The target is a DUF3489 domain-containing protein from Phyllobacteriaceae.

Target sequence: MPTTPDTAPKASRSVGATPTKADLMLKKLKSAKGATIEAMMEATGWQAHSVRGFLSGTVKKKFGLSLTSEAGKDGIRRYRIGNGVAAEG

Starting nanobody, numbered sequentially along the chain: EVQLVESGGGLVQAGGSLRLFCAASGFTVSNRPFAWLRQAPGKRREWVALILESGSTFYADSVKDRFTISRDNAKNTVSLQMNSLKPEDTAIYFCARPLGNGRYLWGQGTQVTVSS

Here is the predicted structure of the unmutated complex.
């Protein structure tokens, strides 16, 4: 057995090619149109309460990002990361 | 003891490039999210770039494809490469570490001025 543990296949885990659920969520929230709760559930496989918990706990608290939501003229509520930060209010 | 210190700001002509650095002391930059933010005269501070623990990066639409955030664990720094600079990029740029409670640890900022 080779004894070079620094050659362990850590490089086999590809950052960016295997996005985390946080990556998927931020991508949707950053888009121009934002995301509905349903779209975020579909992208992550999470139930609605888990999506809402991520918005409040991870996006706003852990990352400190500003989160907005608005119902469009079509009546569909979409969430977006705004240009500001959560602590500025 | 725990600090972030930005550097690398200055005056640059439109179309030019500039690289900002953020040196962390009292903690390591690895395995943490970091952000660059900016505040233009008379405007609110806005986020510019975010790097996650995973290494994934996200950018404000106004700087996408022109700015690149990166992390250097060996130097314990976070940097922002800014290309194709425009006068509207003029601002004080801040490195920030989210603290997990909706607040940030801020650096003091470094001025970037882009002239036409």

All structures and binding outcomes here are computed predictions, and none has been measured.

## Round 1

Are G55L and S56H, both in the binder's CDR2, a help, a hindrance or neither?

Result: A predicted hindrance. S56 originally hydrogen-bonds to the target's D23, while G55 has no steady contact. The variant has no reliable pose, perhaps because larger side chains crowd this loop. The starting design remains the running best.

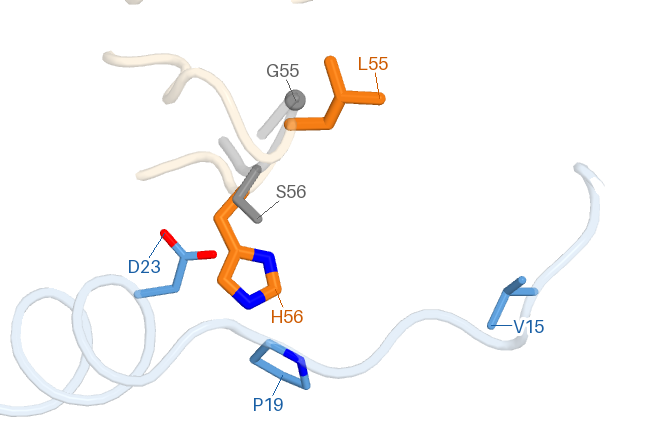
S56H and G55L near target V15, P19 and D23, with old side chains gray, new ones orange and target residues blue. Throughout, dashed lines are the polar contacts of just the one model drawn; the text goes by what most predictions agree on, which may be fewer bonds.

## Round 2

How do S54M in CDR2 and P98D in CDR3 alter the interaction?

Result: The predicted interaction is diminished. S54 grazes the target's V15, T20 and D23, and P98 rests against its F63. After the change, the model cannot place the binder confidently. A charge beside that aromatic ring may be costly.

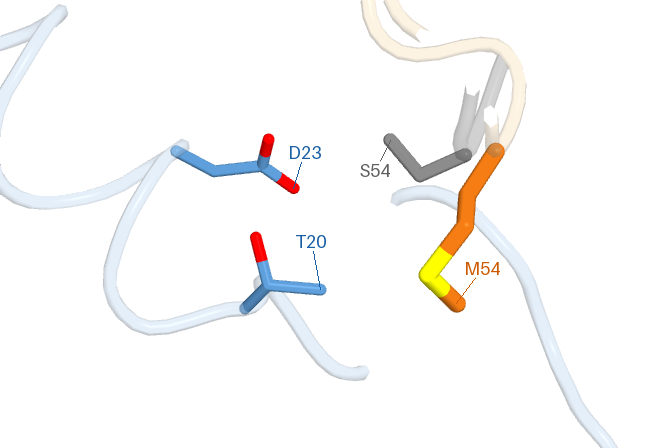
S54M near target T20 and D23, overlaid on the earlier pose.

## Round 3

Is P33Y in CDR1 with Y104L in CDR3 an upgrade or a downgrade?

Result: A large predicted upgrade, and the new running best. Y33 keeps proline's packing on target F63 and adds a hydrogen bond to its backbone. L104 gives up tyrosine's backbone bonds to target F63 and G64 but still lies against G64 and V85. The job of bonding to F63 thus appears to pass to CDR1.

Elsewhere, binder L50 gains target L65, P98 shifts from target F63 to K62, and W47 loses target I81.

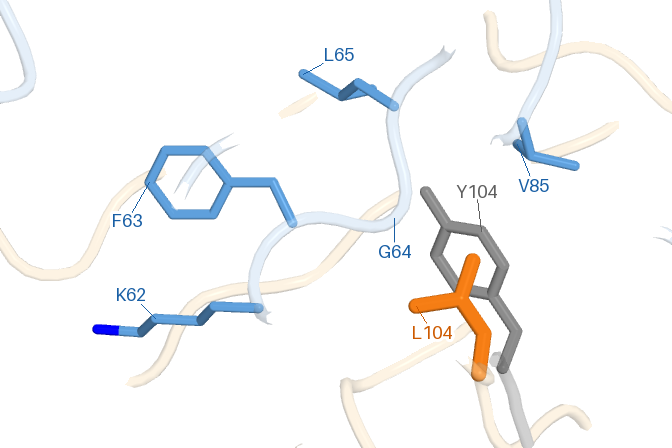
Y104L beside target K62, F63, G64, L65 and V85.

## Round 4

With Y33F and P98A, does the binder hold on more tightly than the running best?

Result: No, predicted binding is weaker. F33 still packs on target F63 but lacks the hydroxyl for the backbone hydrogen bond. A98 touches F63 where proline touched target K62. The missing bond is a plausible cause, though losing proline's rigidity could also matter.

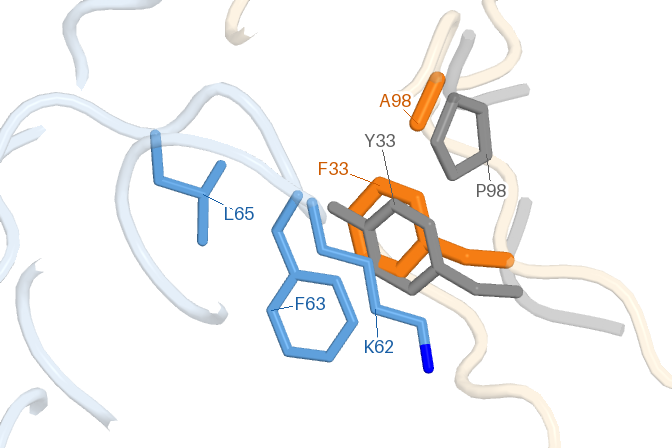
Y33F and P98A near target K62, F63 and L65.

## Round 5

What is the verdict on S56K and L104T?

Result: A hindrance, by prediction. K56 trades serine's hydrogen bond to target D23 for packing, with no salt bridge despite the opposite charges. Smaller, more polar T104 loses leucine's hold on target G64 and V85, and binder G102 loses its backbone bond to target K61. CDR3 may be loosening.

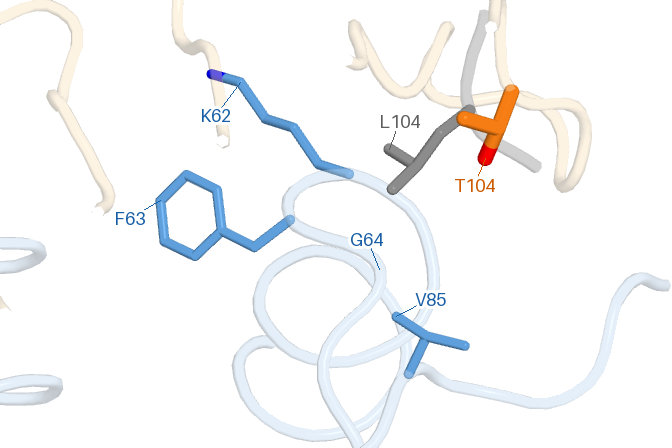
L104T beside target K62, F63, G64 and V85.

## Round 6

What do S56A and Y59D, both in CDR2, do to the interaction?

Result: They enhance it in the model, and both carry forward. A56 packs on target D23 instead of hydrogen-bonding, so that bond looks dispensable. D59 keeps the backbone bond to target K30, and its negative charge may suit the lysine. Binder W47 regains target I81, and F58 gains contact with K30.

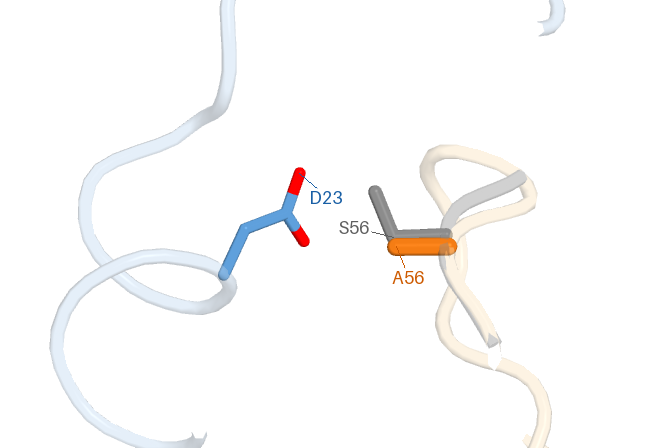
S56A beside target D23.

## Round 7

Upgrade or downgrade: Y33P with N101G in CDR3?

Result: A large predicted downgrade. Y33 had both packed on and bonded to target F63, while N101 only brushed target K61. No dependable pose remains. The starting design docked with P33, so proline alone is an incomplete explanation; tyrosine may matter more now that position 104 is leucine.

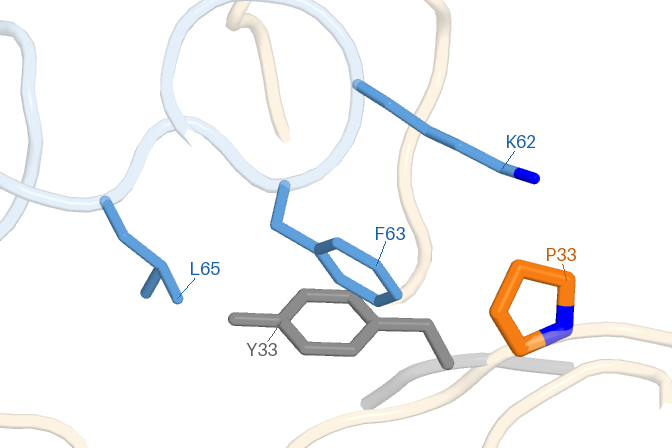
Y33P near target K62, F63 and L65.

## Round 8

Do P98D and L104I give tighter binding than the running best?

Result: No, modelled binding is far weaker. P98 had rested on target K62 and L104 on target V85, and the variant's placement is uncertain. As in round 2, D98 accompanies a lost pose, which casts suspicion on aspartate without clearing isoleucine.

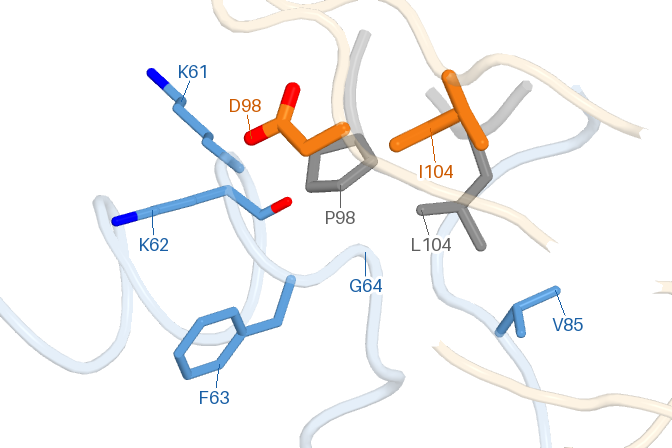
L104I and P98D near target K61, K62, F63, G64 and V85, overlaid on the earlier pose.

## Round 9

Do L50R and F58L in CDR2 help or hinder?

Result: They are predicted to hinder greatly. L50 had packed on target L65, and F58 across the target helix at L26, K27 and K30. No convincing pose emerges. Arginine brings charge to a greasy patch and leucine offers less surface than phenylalanine, so either could be responsible.

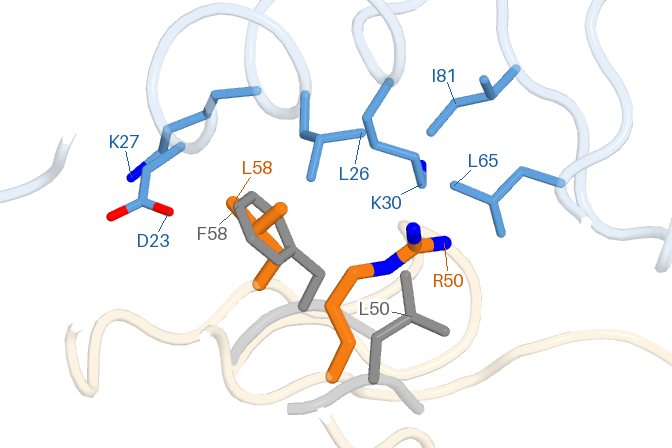
F58L and L50R near target D23, L26, K27, K30, L65 and I81.

## Round 10

How does the interaction respond to E53F in CDR2 and G102W in CDR3?

Result: It is sharply diminished in the prediction, with no trustworthy pose. E53 had formed a salt bridge with target K62, which phenylalanine cannot do. G102 had bonded backbone to backbone with target K61, a close approach that may leave no room for tryptophan.

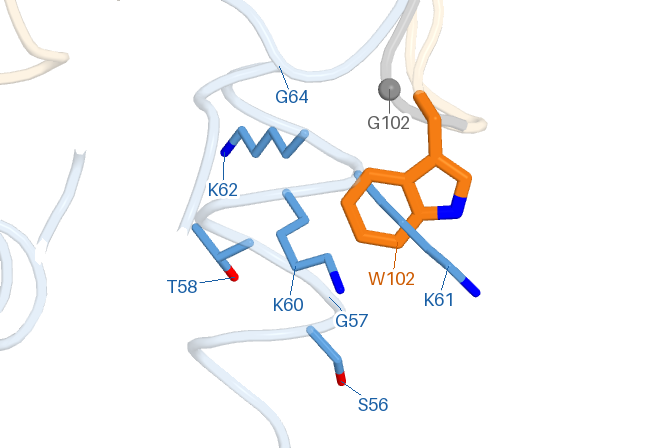
G102W near target S56, G57, T58, K60, K61, K62 and G64, overlaid on the earlier pose.

## Round 11

Is L50M with G100K in CDR3 a step up or down?

Result: A large step down, as computed. M50 keeps the contact with target L65, but K100 loses glycine's faint touch on target K61. Binder G102 also loses its bond to K61, and L104 leaves target V85. Repulsion from the target's lysines could be displacing CDR3.

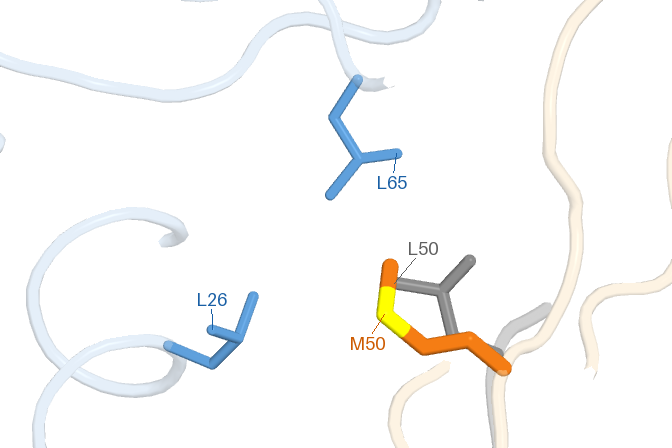
L50M beside target L26 and L65.

## Round 12

Do S54L and D59W tighten binding relative to the running best?

Result: No, expected binding is much weaker. S54 by now hydrogen-bonds to target D23, whereas leucine cannot and merely skims target T20. W59 preserves the backbone bond to target K30 but removes a possibly useful charge. Binder W47 also loses target I81, and A56 loses D23.

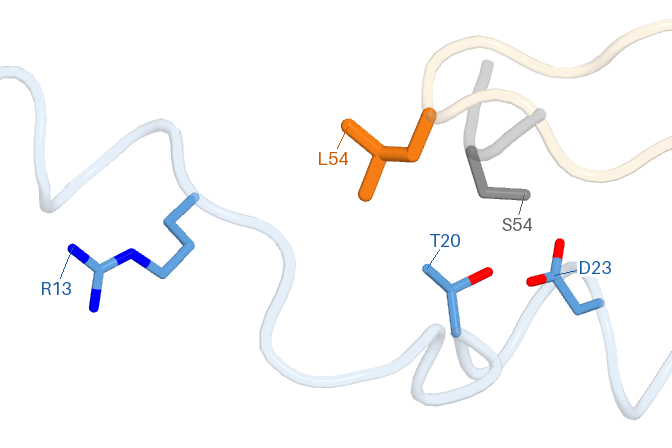
S54L near target R13, T20 and D23.

## Round 13

Are R103Y and L104Y in CDR3 a help or a hindrance?

Result: A predicted hindrance. Y103 packs on target A87, where arginine only grazed target E88. Y104 bonds to the target's F63 backbone again and packs on its G64 and V85. These richer contacts do not explain the decline.

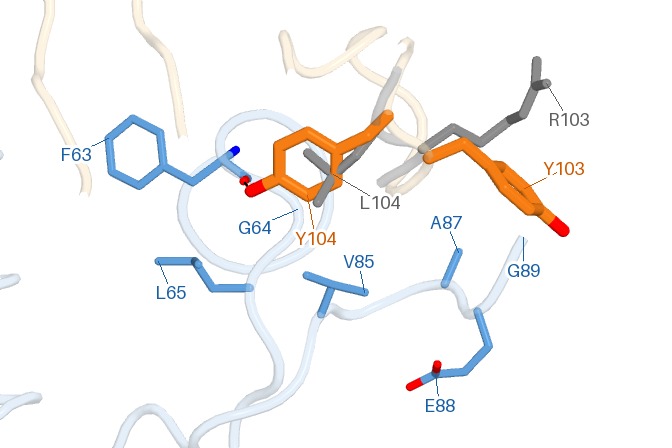
L104Y and R103Y near target F63, G64, L65, V85, A87, E88 and G89.

## Round 14

What effect do L52E in CDR2 and L104A have on the interaction?

Result: The modelled interaction is greatly diminished. L52 had nestled against target D23, L26 and F63, and L104 against target V85. The pose is now unresolved. Glutamate probably suits neither the hydrophobic patch nor acidic D23, and alanine has little reach.

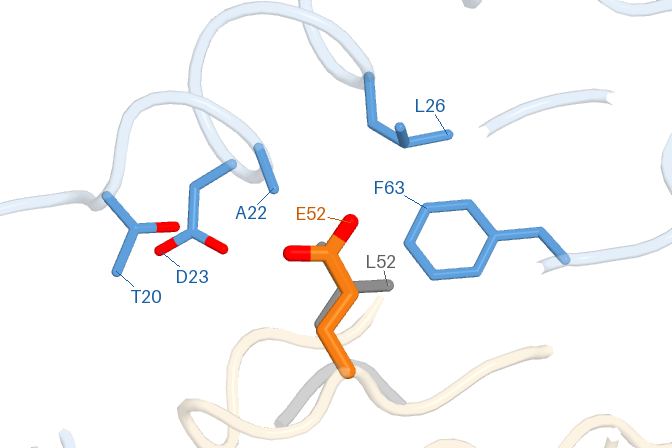
L52E near target T20, A22, D23, L26 and F63, overlaid on the earlier pose.

## Round 15

Do G100D and N101Y in CDR3 make an upgrade or a downgrade?

Result: A predicted upgrade, which becomes the running best. Both old residues only brushed target K61. D100 still does, though its charge may complement the lysine, while Y101's broad ring packs on target G57 and K61. Binder G102 and L104 gain backbone bonds to target E88, although L104 lets go of target V85 and A56 of target D23.

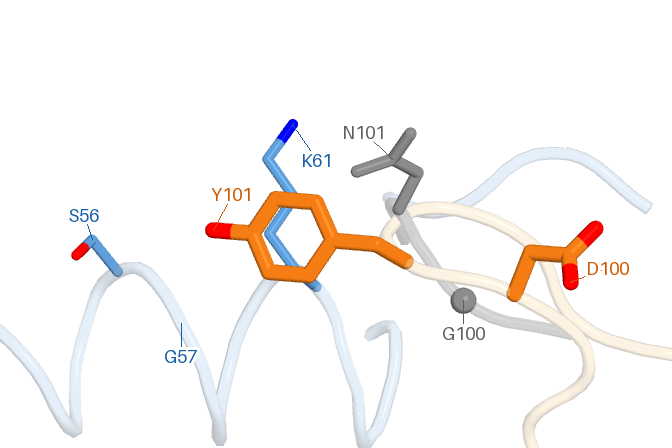
N101Y and G100D near target S56, G57 and K61.

## Round 16

With Y33V and S54P, is binding tighter than in the running best?

Result: No, it is predicted to be far weaker, and the binder docks differently. Position 33 leaves target F63 for D23, L26 and K27, while P54 loses serine's hydrogen bond to D23 and has no steady contact. Removing both hydroxyls may release the original pose.

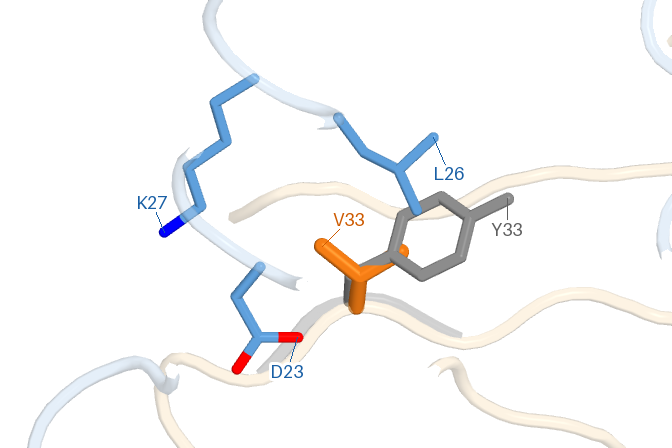
Y33V near target D23, L26 and K27, with the old binder overlaid on the new pose.

## What this target wants

The overall best comes from round 15 and carries P33Y, S56A, Y59D, G100D, N101Y and Y104L. It has a confidently modelled interface and far better predicted binding than the start.

Final sequence: EVQLVESGGGLVQAGGSLRLFCAASGFTVSNRYFAWLRQAPGKRREWVALILESGATFDADSVKDRFTISRDNAKNTVSLQMNSLKPEDTAIYFCARPLDYGRLLWGQGTQVTVSS

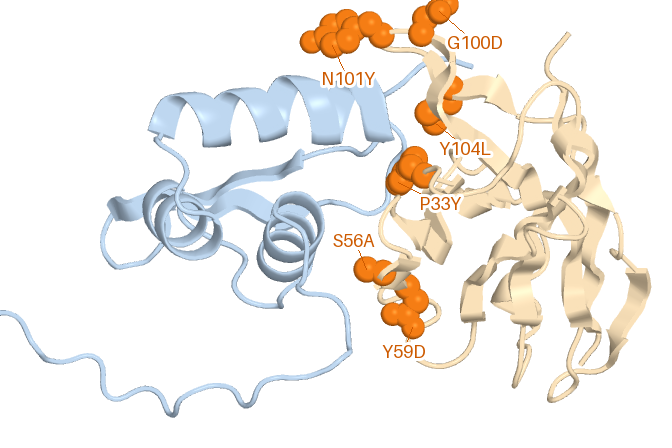
The final complex, with the target pale blue, the binder pale orange and side chains that differ from the start as orange spheres.

Mutations came in pairs, so individual preferences are inferences. The predictions favor a hydrophobic center: binder Y33 packing on and bonding to target F63, with L50, L52 and F58 covering target L65, F63 and L26. The unmutated framework residue W47 supports this, packing on target K30, L65 and I81 and bonding to the G82 and N83 backbone.

Around that center, they favor acidic residues near the target's lysines, with binder E53 facing K62 and D61 facing K30 and R80, possibly helped by D59 and D100. Near target D23, small side chains fare best: serine at binder position 54 and alanine at 56. In CDR3, the favored set is P98, an aromatic Y101 against target K61, a slim G102 that permits backbone bonding, and L104.

The predictions argue against charge at binder positions 50, 52 and 98, lysine at 100, bulk at 54 to 56 or 102, and giving up the tyrosine at 33.